The target was a DUF6894 family protein from Methylobacterium, possibly a single domain of it, and the binder was a nanobody. Structures and effects on binding alike were computational predictions, not measurements.

Target sequence: MARYFFDVIDGRTISDEVGLDLADLAALRREAMRLLPEIARDEMHNDDRDVQTLAIMVRDEAGQPIYTANLSYAGIWLRS

Starting design: QVQLQESGGGLVQAGGSLRLSCAASGSSSRFYRFDWDRQAPGKQRELVATILGSSGTRYADSVKGRFTISRDNAKNTVYLQMNSLKPEDTAVYYCNARSMSSSDGAAQYWGQGTQVTVSS

In silico complex, binder last:
């Protein structure tokens, strides 16, 4: 078990000061990849922005970034 | 604007159970994280439980196996089920929530707290 911190990046960094206790790096990857689409779904439902990039940056207890997951979406009007 | 309202606190005998609720009102904001903290008289506030997204959880060692955090995705509501309560669980319990609001300043919101008292 080690503690990992899941910062959310959406134009700014929202730092995680609590963290999750996870068994290994595979579990940390699964958490990041599960969290990211949950945030994106809510963003797309409750925000009228057509373009957005969301990221999760995972840090270890020493504060070192060890994994990042990114998701971008774009809606584009094809008429001027 | 956004307000968090805790409920479900009260007086209970040791070994008993309570279920706290925290409901968000005044906004359709998305909350990607909820925490429950507590503060006993004369002590520093401490984390009790966190839920990140819909299911990523962490608990303080002092409550593991006795407390369960959960959320209702449809209702902007988080719950803390507290079982096997002990006198040392006596505290004011606060919820807080984190949202993705980037344009209007603070992304973190706090409730006013609800008192839990566990008698021996």
């Amino acid at each position: 078990m080690a503690r990992y911190f899941f910062d959310v990046i959406d134009g700014r960094t929202i730092s995680d000061e609590v963290g999750l206790d996870l068994a290994d790096l595979a579990a940390l990857r699964r958490e990041a990849m599960r969290l990211l689409p949950e945030i994106a779904r809510d963003e797309m439902h409750n925000d009228d922005r057509d373009v957005q990039t969301l990221a999760i940056m995972v840090r270890d207890e020493a504060g070192q970034p060890i994994y990042t997951a990114n998701l971008s979406y774009a809606g584009i009007w094809l008429r001027s | 604007q956004v307000q968090l309202q805790e409920s479900g606190g009260g007086l209970v005998q040791a070994g008993g159970s309570l279920r706290l609720s925290c409901a968000a009102s005044g906004s359709s904001s998305r909350f990607y994280r909820f925490d429950w903290d507590r503060q006993a008289p004369g002590k520093q506030r401490e984390l009790v439980a966190t839920i990140l997204g819909s299911s990523g959880t962490r608990y303080a060692d002092s409550v593991k196996g006795r407390f369960t955090i959960s959320r209702d995705n449809a209702k902007n509501t988080v719950y803390l089920q507290m079982n096997s309560l002990k006198p040392e669980d006596t505290a004011v319990y606060y919820c807080n929530a984190r949202s993705m609001s980037s344009s209007d300043g603070a992304a973190q919101y706090w409730g006013q707290g609800t008192q839990v008292t566990v008698s021996s």

Residues are numbered sequentially along each chain, not by an antibody scheme.

The starting design lay across a helix, neighbouring strands and a long loop of the target. In CDR1, Arg30 formed a salt bridge with target Glu43, Arg33 formed another with Asp16, and Tyr32 rested on Val8, Ile14 and Ile39. In CDR2, Leu52 covered target Phe6, Leu20 and Leu35, Ser54 and Ser55 hydrogen-bonded to Glu38 and Arg34 respectively, and Arg58 reached Asp21. In CDR3, Arg98 paired with target Glu17, while Met100 lay against Val8, Asp10, Ile39 and Glu43. Each trial was compared with the parent, the best design up to that point.

## Trial 1

Following Tyr32Glu/Asp35Tyr/Ser55Gly, the complex showed greatly impaired predicted binding, with no reliable pose. Binder Tyr32 had covered three hydrophobic target residues, Ser55 had bonded to target Arg34, and Asp35 had only grazed target Val18. A carboxylate would suit that hydrophobic patch poorly, but the three substitutions could not be judged separately.

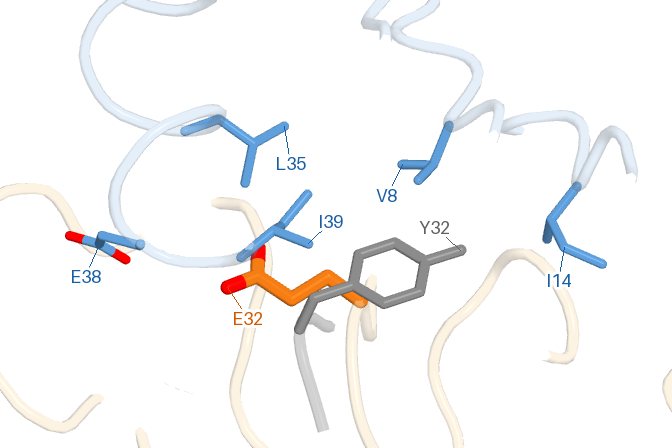
Tyr32Glu near target Val8, Ile14 and Ile39, with the old side chain gray, the new one orange and target residues blue. Here and below, any dashes link polar atoms that lie close in one sampled model; some don't hold up in repeat predictions, and the text doesn't count them.

## Trial 2

The binder was altered by Arg30His. Its modelled grip was loosened sharply, and it could not be placed with confidence. Arg30 had lain along Asp42, Glu43 and Asn46 of the target helix. Histidine, shorter and mostly neutral, probably could not replace its salt bridge to Glu43.

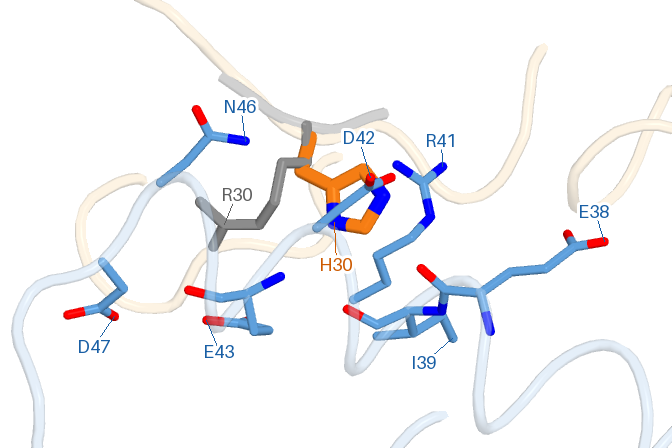
Arg30His laid onto the parent's pose, near target Asp42, Glu43 and Asn46.

## Trial 3

The predicted outcome of Gly53Leu/Ser55His/Gly105Asp for target engagement was a loss. The binder took a different pose, with Leu53 on target Val8, whereas Gly53 had brushed Leu35 and Glu38. His55 and Asp105 made no lasting contact, giving up hydrogen bonds to target Arg34 and Arg12 respectively. No single substitution could be blamed.

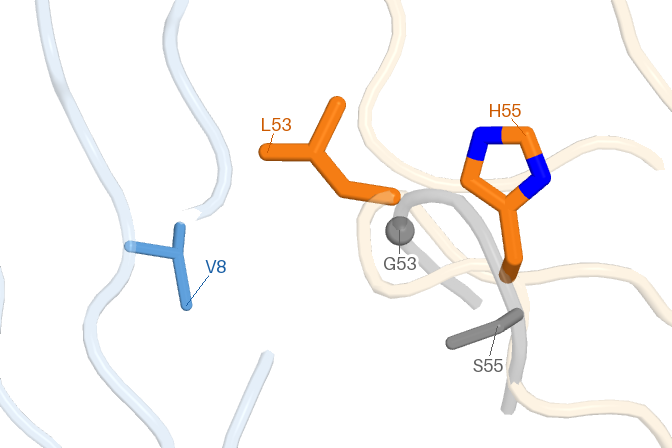
Gly53Leu and Ser55His with target Val8, the old binder laid onto the new pose.

## Trial 4

Following Arg30Gln, predicted binding was severely impaired, and no dependable pose emerged. Glutamine can hydrogen-bond but carries no charge. Together with the histidine result, this suggested that the acidic stretch at target Asp42 and Glu43 favoured a long, positive side chain.

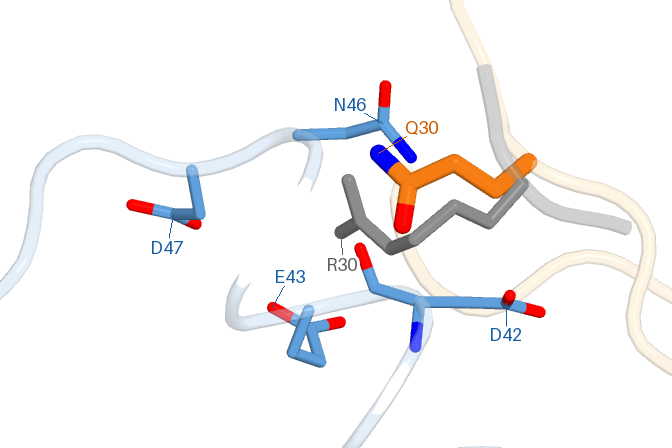
Arg30Gln near target Asp42, Glu43, Asn46 and Asp47.

## Trial 5

The binder was altered by Arg58Glu. Its computed grip was much loosened, leaving the pose uncertain. Arg58 had rested on target Arg3 and Leu20, bonded to the Val18 backbone and paired with Asp21. Although glutamate might have suited Arg3, it would face a like charge at Asp21 and could not donate the hydrogen bond.

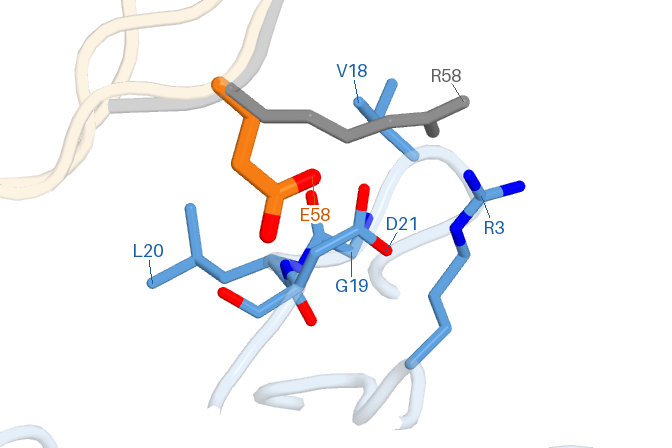
Arg58Glu laid onto the parent's pose, near target Arg3, Val18, Leu20 and Asp21.

## Trial 6

The outcome of Gly53Asp was a large loss in predicted engagement, with no trustworthy pose. Binder Gly53 had sat just against Leu35 and Glu38 of the target helix. Any side chain might have been crowded there, and an acidic one could also have been repelled by Glu38.

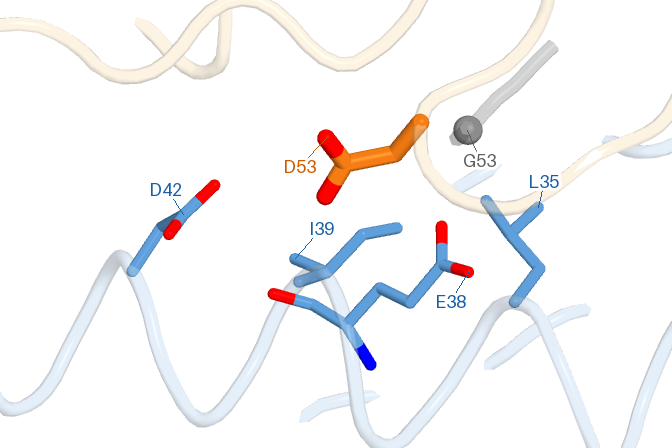
Gly53Asp laid onto the parent's pose, near target Leu35, Glu38, Ile39 and Asp42.

## Trial 7

Following Ala106Asn, the complex showed improved predicted binding, and the variant became the parent. In CDR3, Ala106 had made no persistent target contact, and Asn106 only grazed target Arg12. An amide offers hydrogen bonds that alanine's methyl cannot, but so faint a contact did not explain the gain.

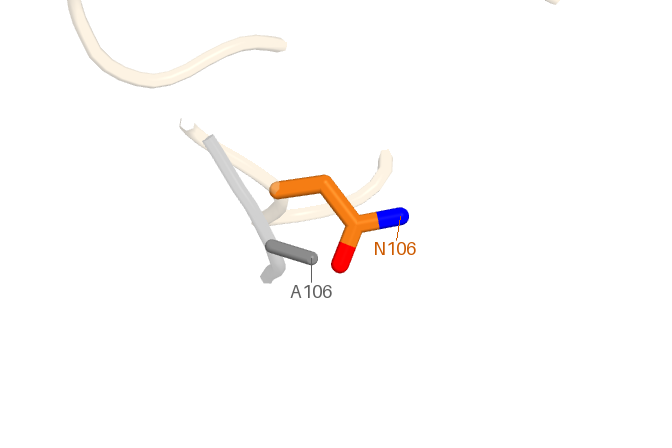
Ala106Asn, with no target residue close enough to be drawn.

## Trial 8

The binder was altered by Arg98His. Its predicted grip was loosened. Arg98 had leaned on target Ile14, bonded to the Ser15 backbone and formed a salt bridge with Glu17, whereas His98 merely brushed Ile14, presumably lacking the reach and charge. Binder Ala107 also left Ile14, and a new bond from Ser101 to target Glu43 did not compensate.

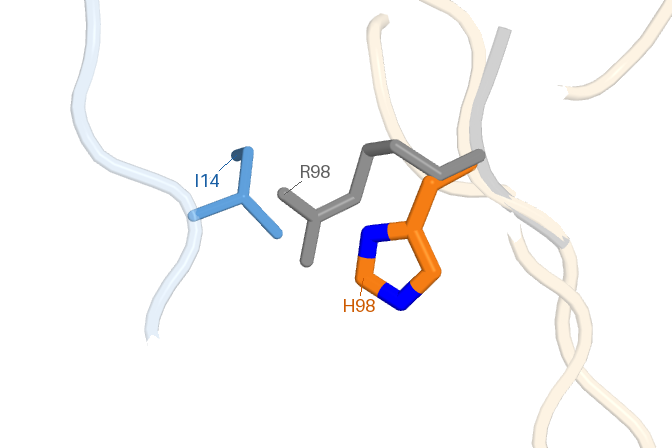
Arg98His with target Ile14, the old binder laid onto the new pose.

## Trial 9

For Gly56Asn, the modelled outcome was a heavy loss of engagement, and the binder's placement was unresolved. In CDR2, Gly56 had lightly touched target Leu20 and Glu31. The site may have lacked room for a side chain, or the loop may have needed glycine's backbone freedom.

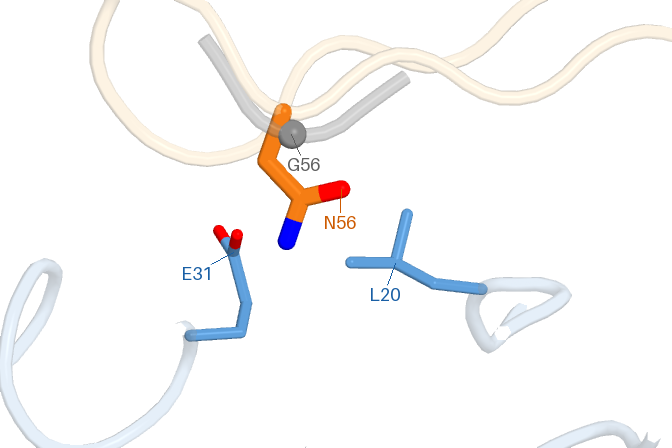
Gly56Asn laid onto the parent's pose, near target Leu20 and Glu31.

## Trial 10

Following Ser101Arg, predicted binding improved, and the substitution was carried forward. Ser101 had skimmed target Arg12 and Ile14, while Arg101 lightly met Glu43 and Asn46 at the end of the helix. No salt bridge appeared, so attraction to this acidic region was only a possible explanation.

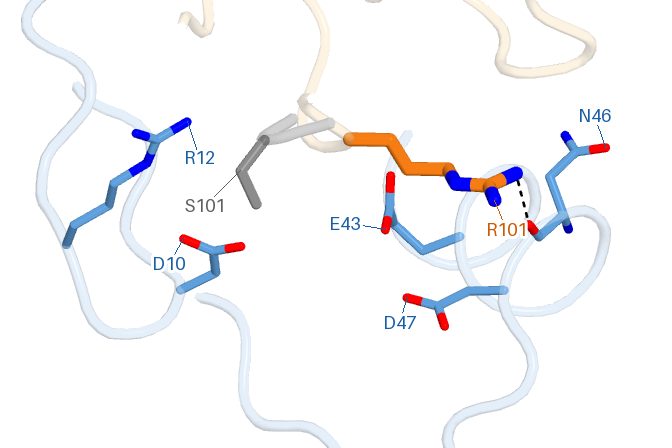
Ser101Arg near target Asp10, Arg12, Glu43, Asn46 and Asp47.

## Trial 11

The binder was altered by Arg98Gly. Its computed grip was thereby loosened. Gly98 kept none of arginine's contacts with target Ile14, Ser15 and Glu17. As with histidine, the likely cost was losing a long, charged hydrogen-bond donor at this loop.

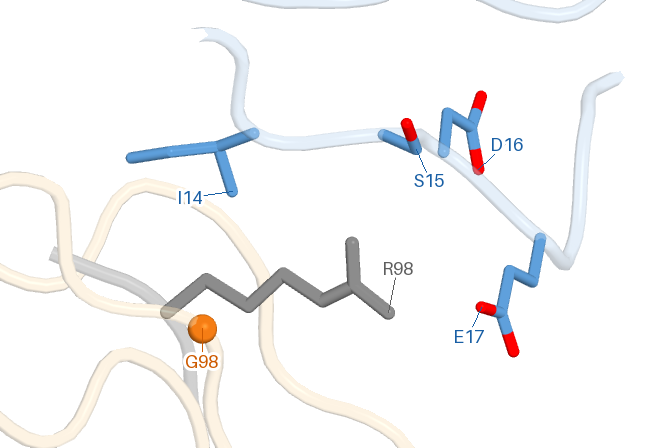
Arg98Gly near target Ile14, Ser15, Asp16 and Glu17.

## Trial 12

The outcome of Tyr32Phe/Thr57Ile/Ala107Gly was an improvement in predicted engagement, and all three entered the parent. Phe32 covered target Val8, Ile14 and Ile39, of which the parent's Tyr32 had reached only Val8 and Ile39. Ile57, like threonine, just touched target Leu20, and Gly107 traded alanine's packing on Ile14 for glancing contact with Arg12 and Ile14.

Elsewhere, the backbones of binder Met100 and Asp104 bonded to target Arg12, and Arg101 gained a salt bridge with Asp47. A ring without a hydroxyl may have suited the hydrophobic patch, and glycine may have let CDR3 resettle, but neither was tested alone.

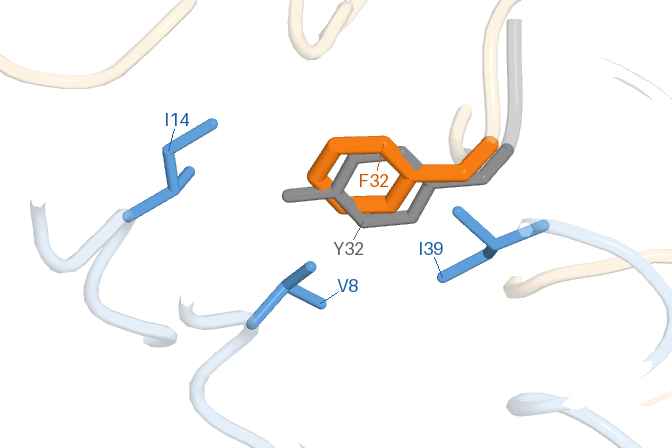
Tyr32Phe with target Val8, Ile14 and Ile39.

## Trial 13

Following Leu52Tyr, the complex showed strongly impaired predicted binding. Leu52 had fitted against target Phe6, Leu20 and Leu35, while Tyr52 met Val8, Leu35 and Ile39 in a shifted pose. Binder Arg30 and Arg33 found new contacts, but Arg33 lost its salt bridge to target Asp16, and both Arg33 and Thr50 left Val18. The ring seemed a poor match for a site that fitted leucine.

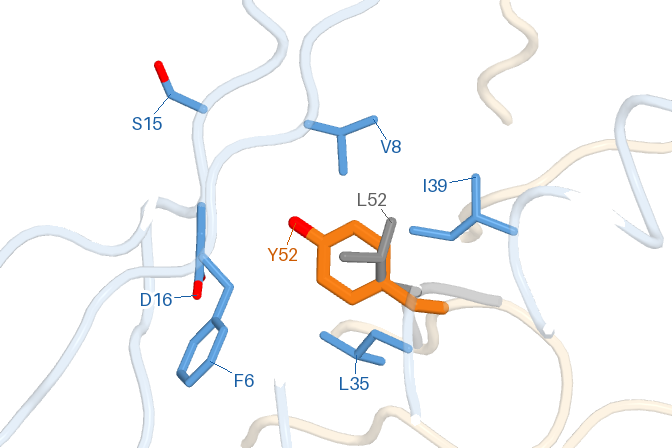
Leu52Tyr near target Phe6, Val8, Leu35 and Ile39, the old binder laid onto the new pose.

## Trial 14

The binder was altered by Gly53Phe. Its modelled grip was greatly loosened. Phe53 pressed on target Glu38, which glycine had only brushed, but binder Ser54 lost its backbone bond to Glu38 and Leu52 left Phe6. Binder Ser28 and Arg30 gained hydrogen bonds, though Arg30 came near the like-charged target Arg41. Every replacement of Gly53 had accompanied a loss, suggesting little room beside the helix.

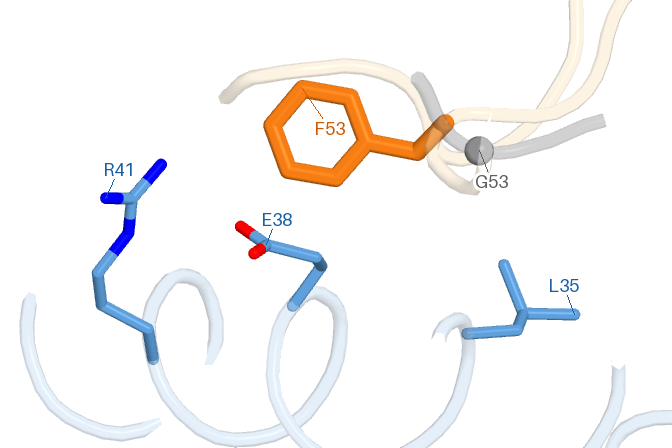
Gly53Phe near target Leu35, Glu38 and Arg41.

## Trial 15

The predicted outcome of Asp35Glu/Leu52Ile/Arg98Ile was a loss of engagement. Binder Glu35 grazed target Val18, as aspartate had. Ile52 kept target Leu20 and Leu35 but missed Phe6, and Ile98 gave up the bonds to Ser15 and Glu17. Binder Met100 gained contact with target Ile14, while Asp104 and Asn106 lost their hold on the target loop. The result fitted earlier losses at positions 52 and 98 without isolating either.

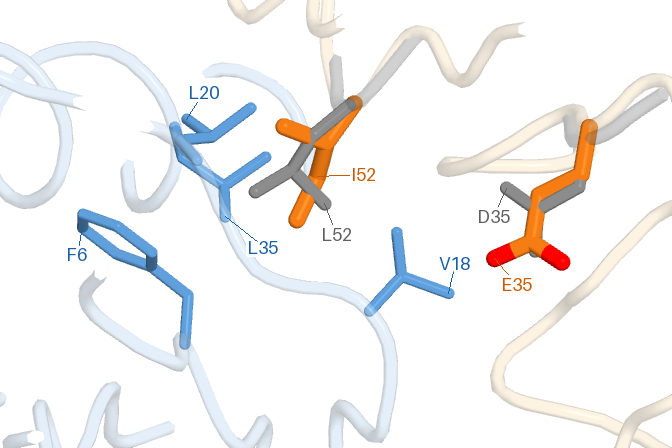
Leu52Ile and Asp35Glu near target Phe6, Val18, Leu20 and Leu35.

## Trial 16

Following Gly56Val, predicted binding was greatly impaired. Val56 packed against target Leu20 and Glu31 more fully than glycine had, and binder Met100 reached Ile14, but Thr50 lost target Val18. Since polar asparagine had also fared badly, space or backbone geometry probably mattered more than polarity.

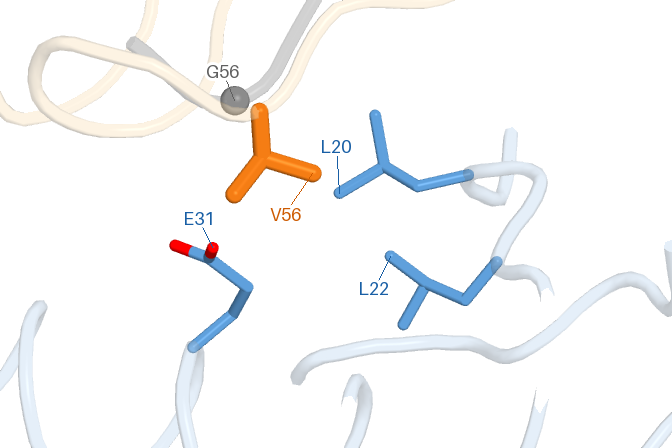
Gly56Val near target Leu20, Leu22 and Glu31.

## What the target wanted

The best design came from trial 12 and carried Tyr32Phe/Thr57Ile/Ser101Arg/Ala106Asn/Ala107Gly. It had a confidently modelled interface and far better predicted binding than the start.

Final design: QVQLQESGGGLVQAGGSLRLSCAASGSSSRFFRFDWDRQAPGKQRELVATILGSSGIRYADSVKGRFTISRDNAKNTVYLQMNSLKPEDTAVYYCNARSMRSSDGNGQYWGQGTQVTVSS

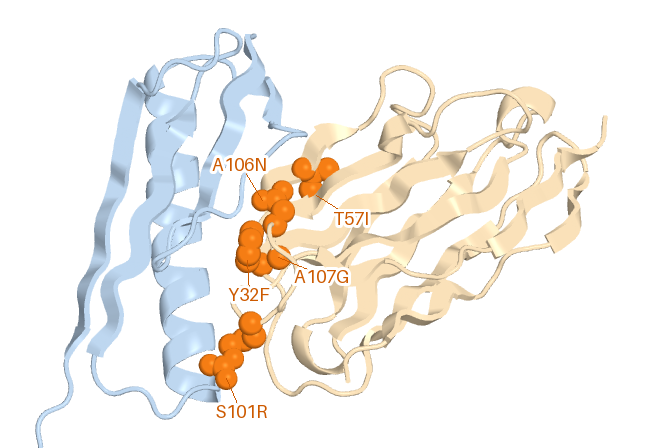
The final complex, with the target pale blue, the binder pale orange and the side chains that differ from the start as orange spheres.

The predictions favoured a hydrophobic centre, with an aromatic ring at binder position 32 on target Val8, Ile14 and Ile39, and leucine at 52 on Phe6, Leu20 and Leu35. Around it they favoured arginines: Arg30 by target Asp42, Arg58 along Val18 to Asp21, Arg98 at Ser15 and Glu17, and Arg101 at Asp47. Arg30 and Arg58 no longer showed their starting salt bridges in the final model, so charge pairing may not have been their whole role.

Binder Ser54 and Ser55 held the target helix through hydrogen bonds, while the CDR3 backbone bonded to target Arg12 and Asn106 to the Ser15 backbone. Arg33 on target Asp16 and the packing of Met100 persisted, though neither was varied. The predictions disfavoured replacing the arginines at 30, 58 or 98, putting tyrosine at 52, and adding side chains at Gly53 or Gly56, even ones that made extra contact.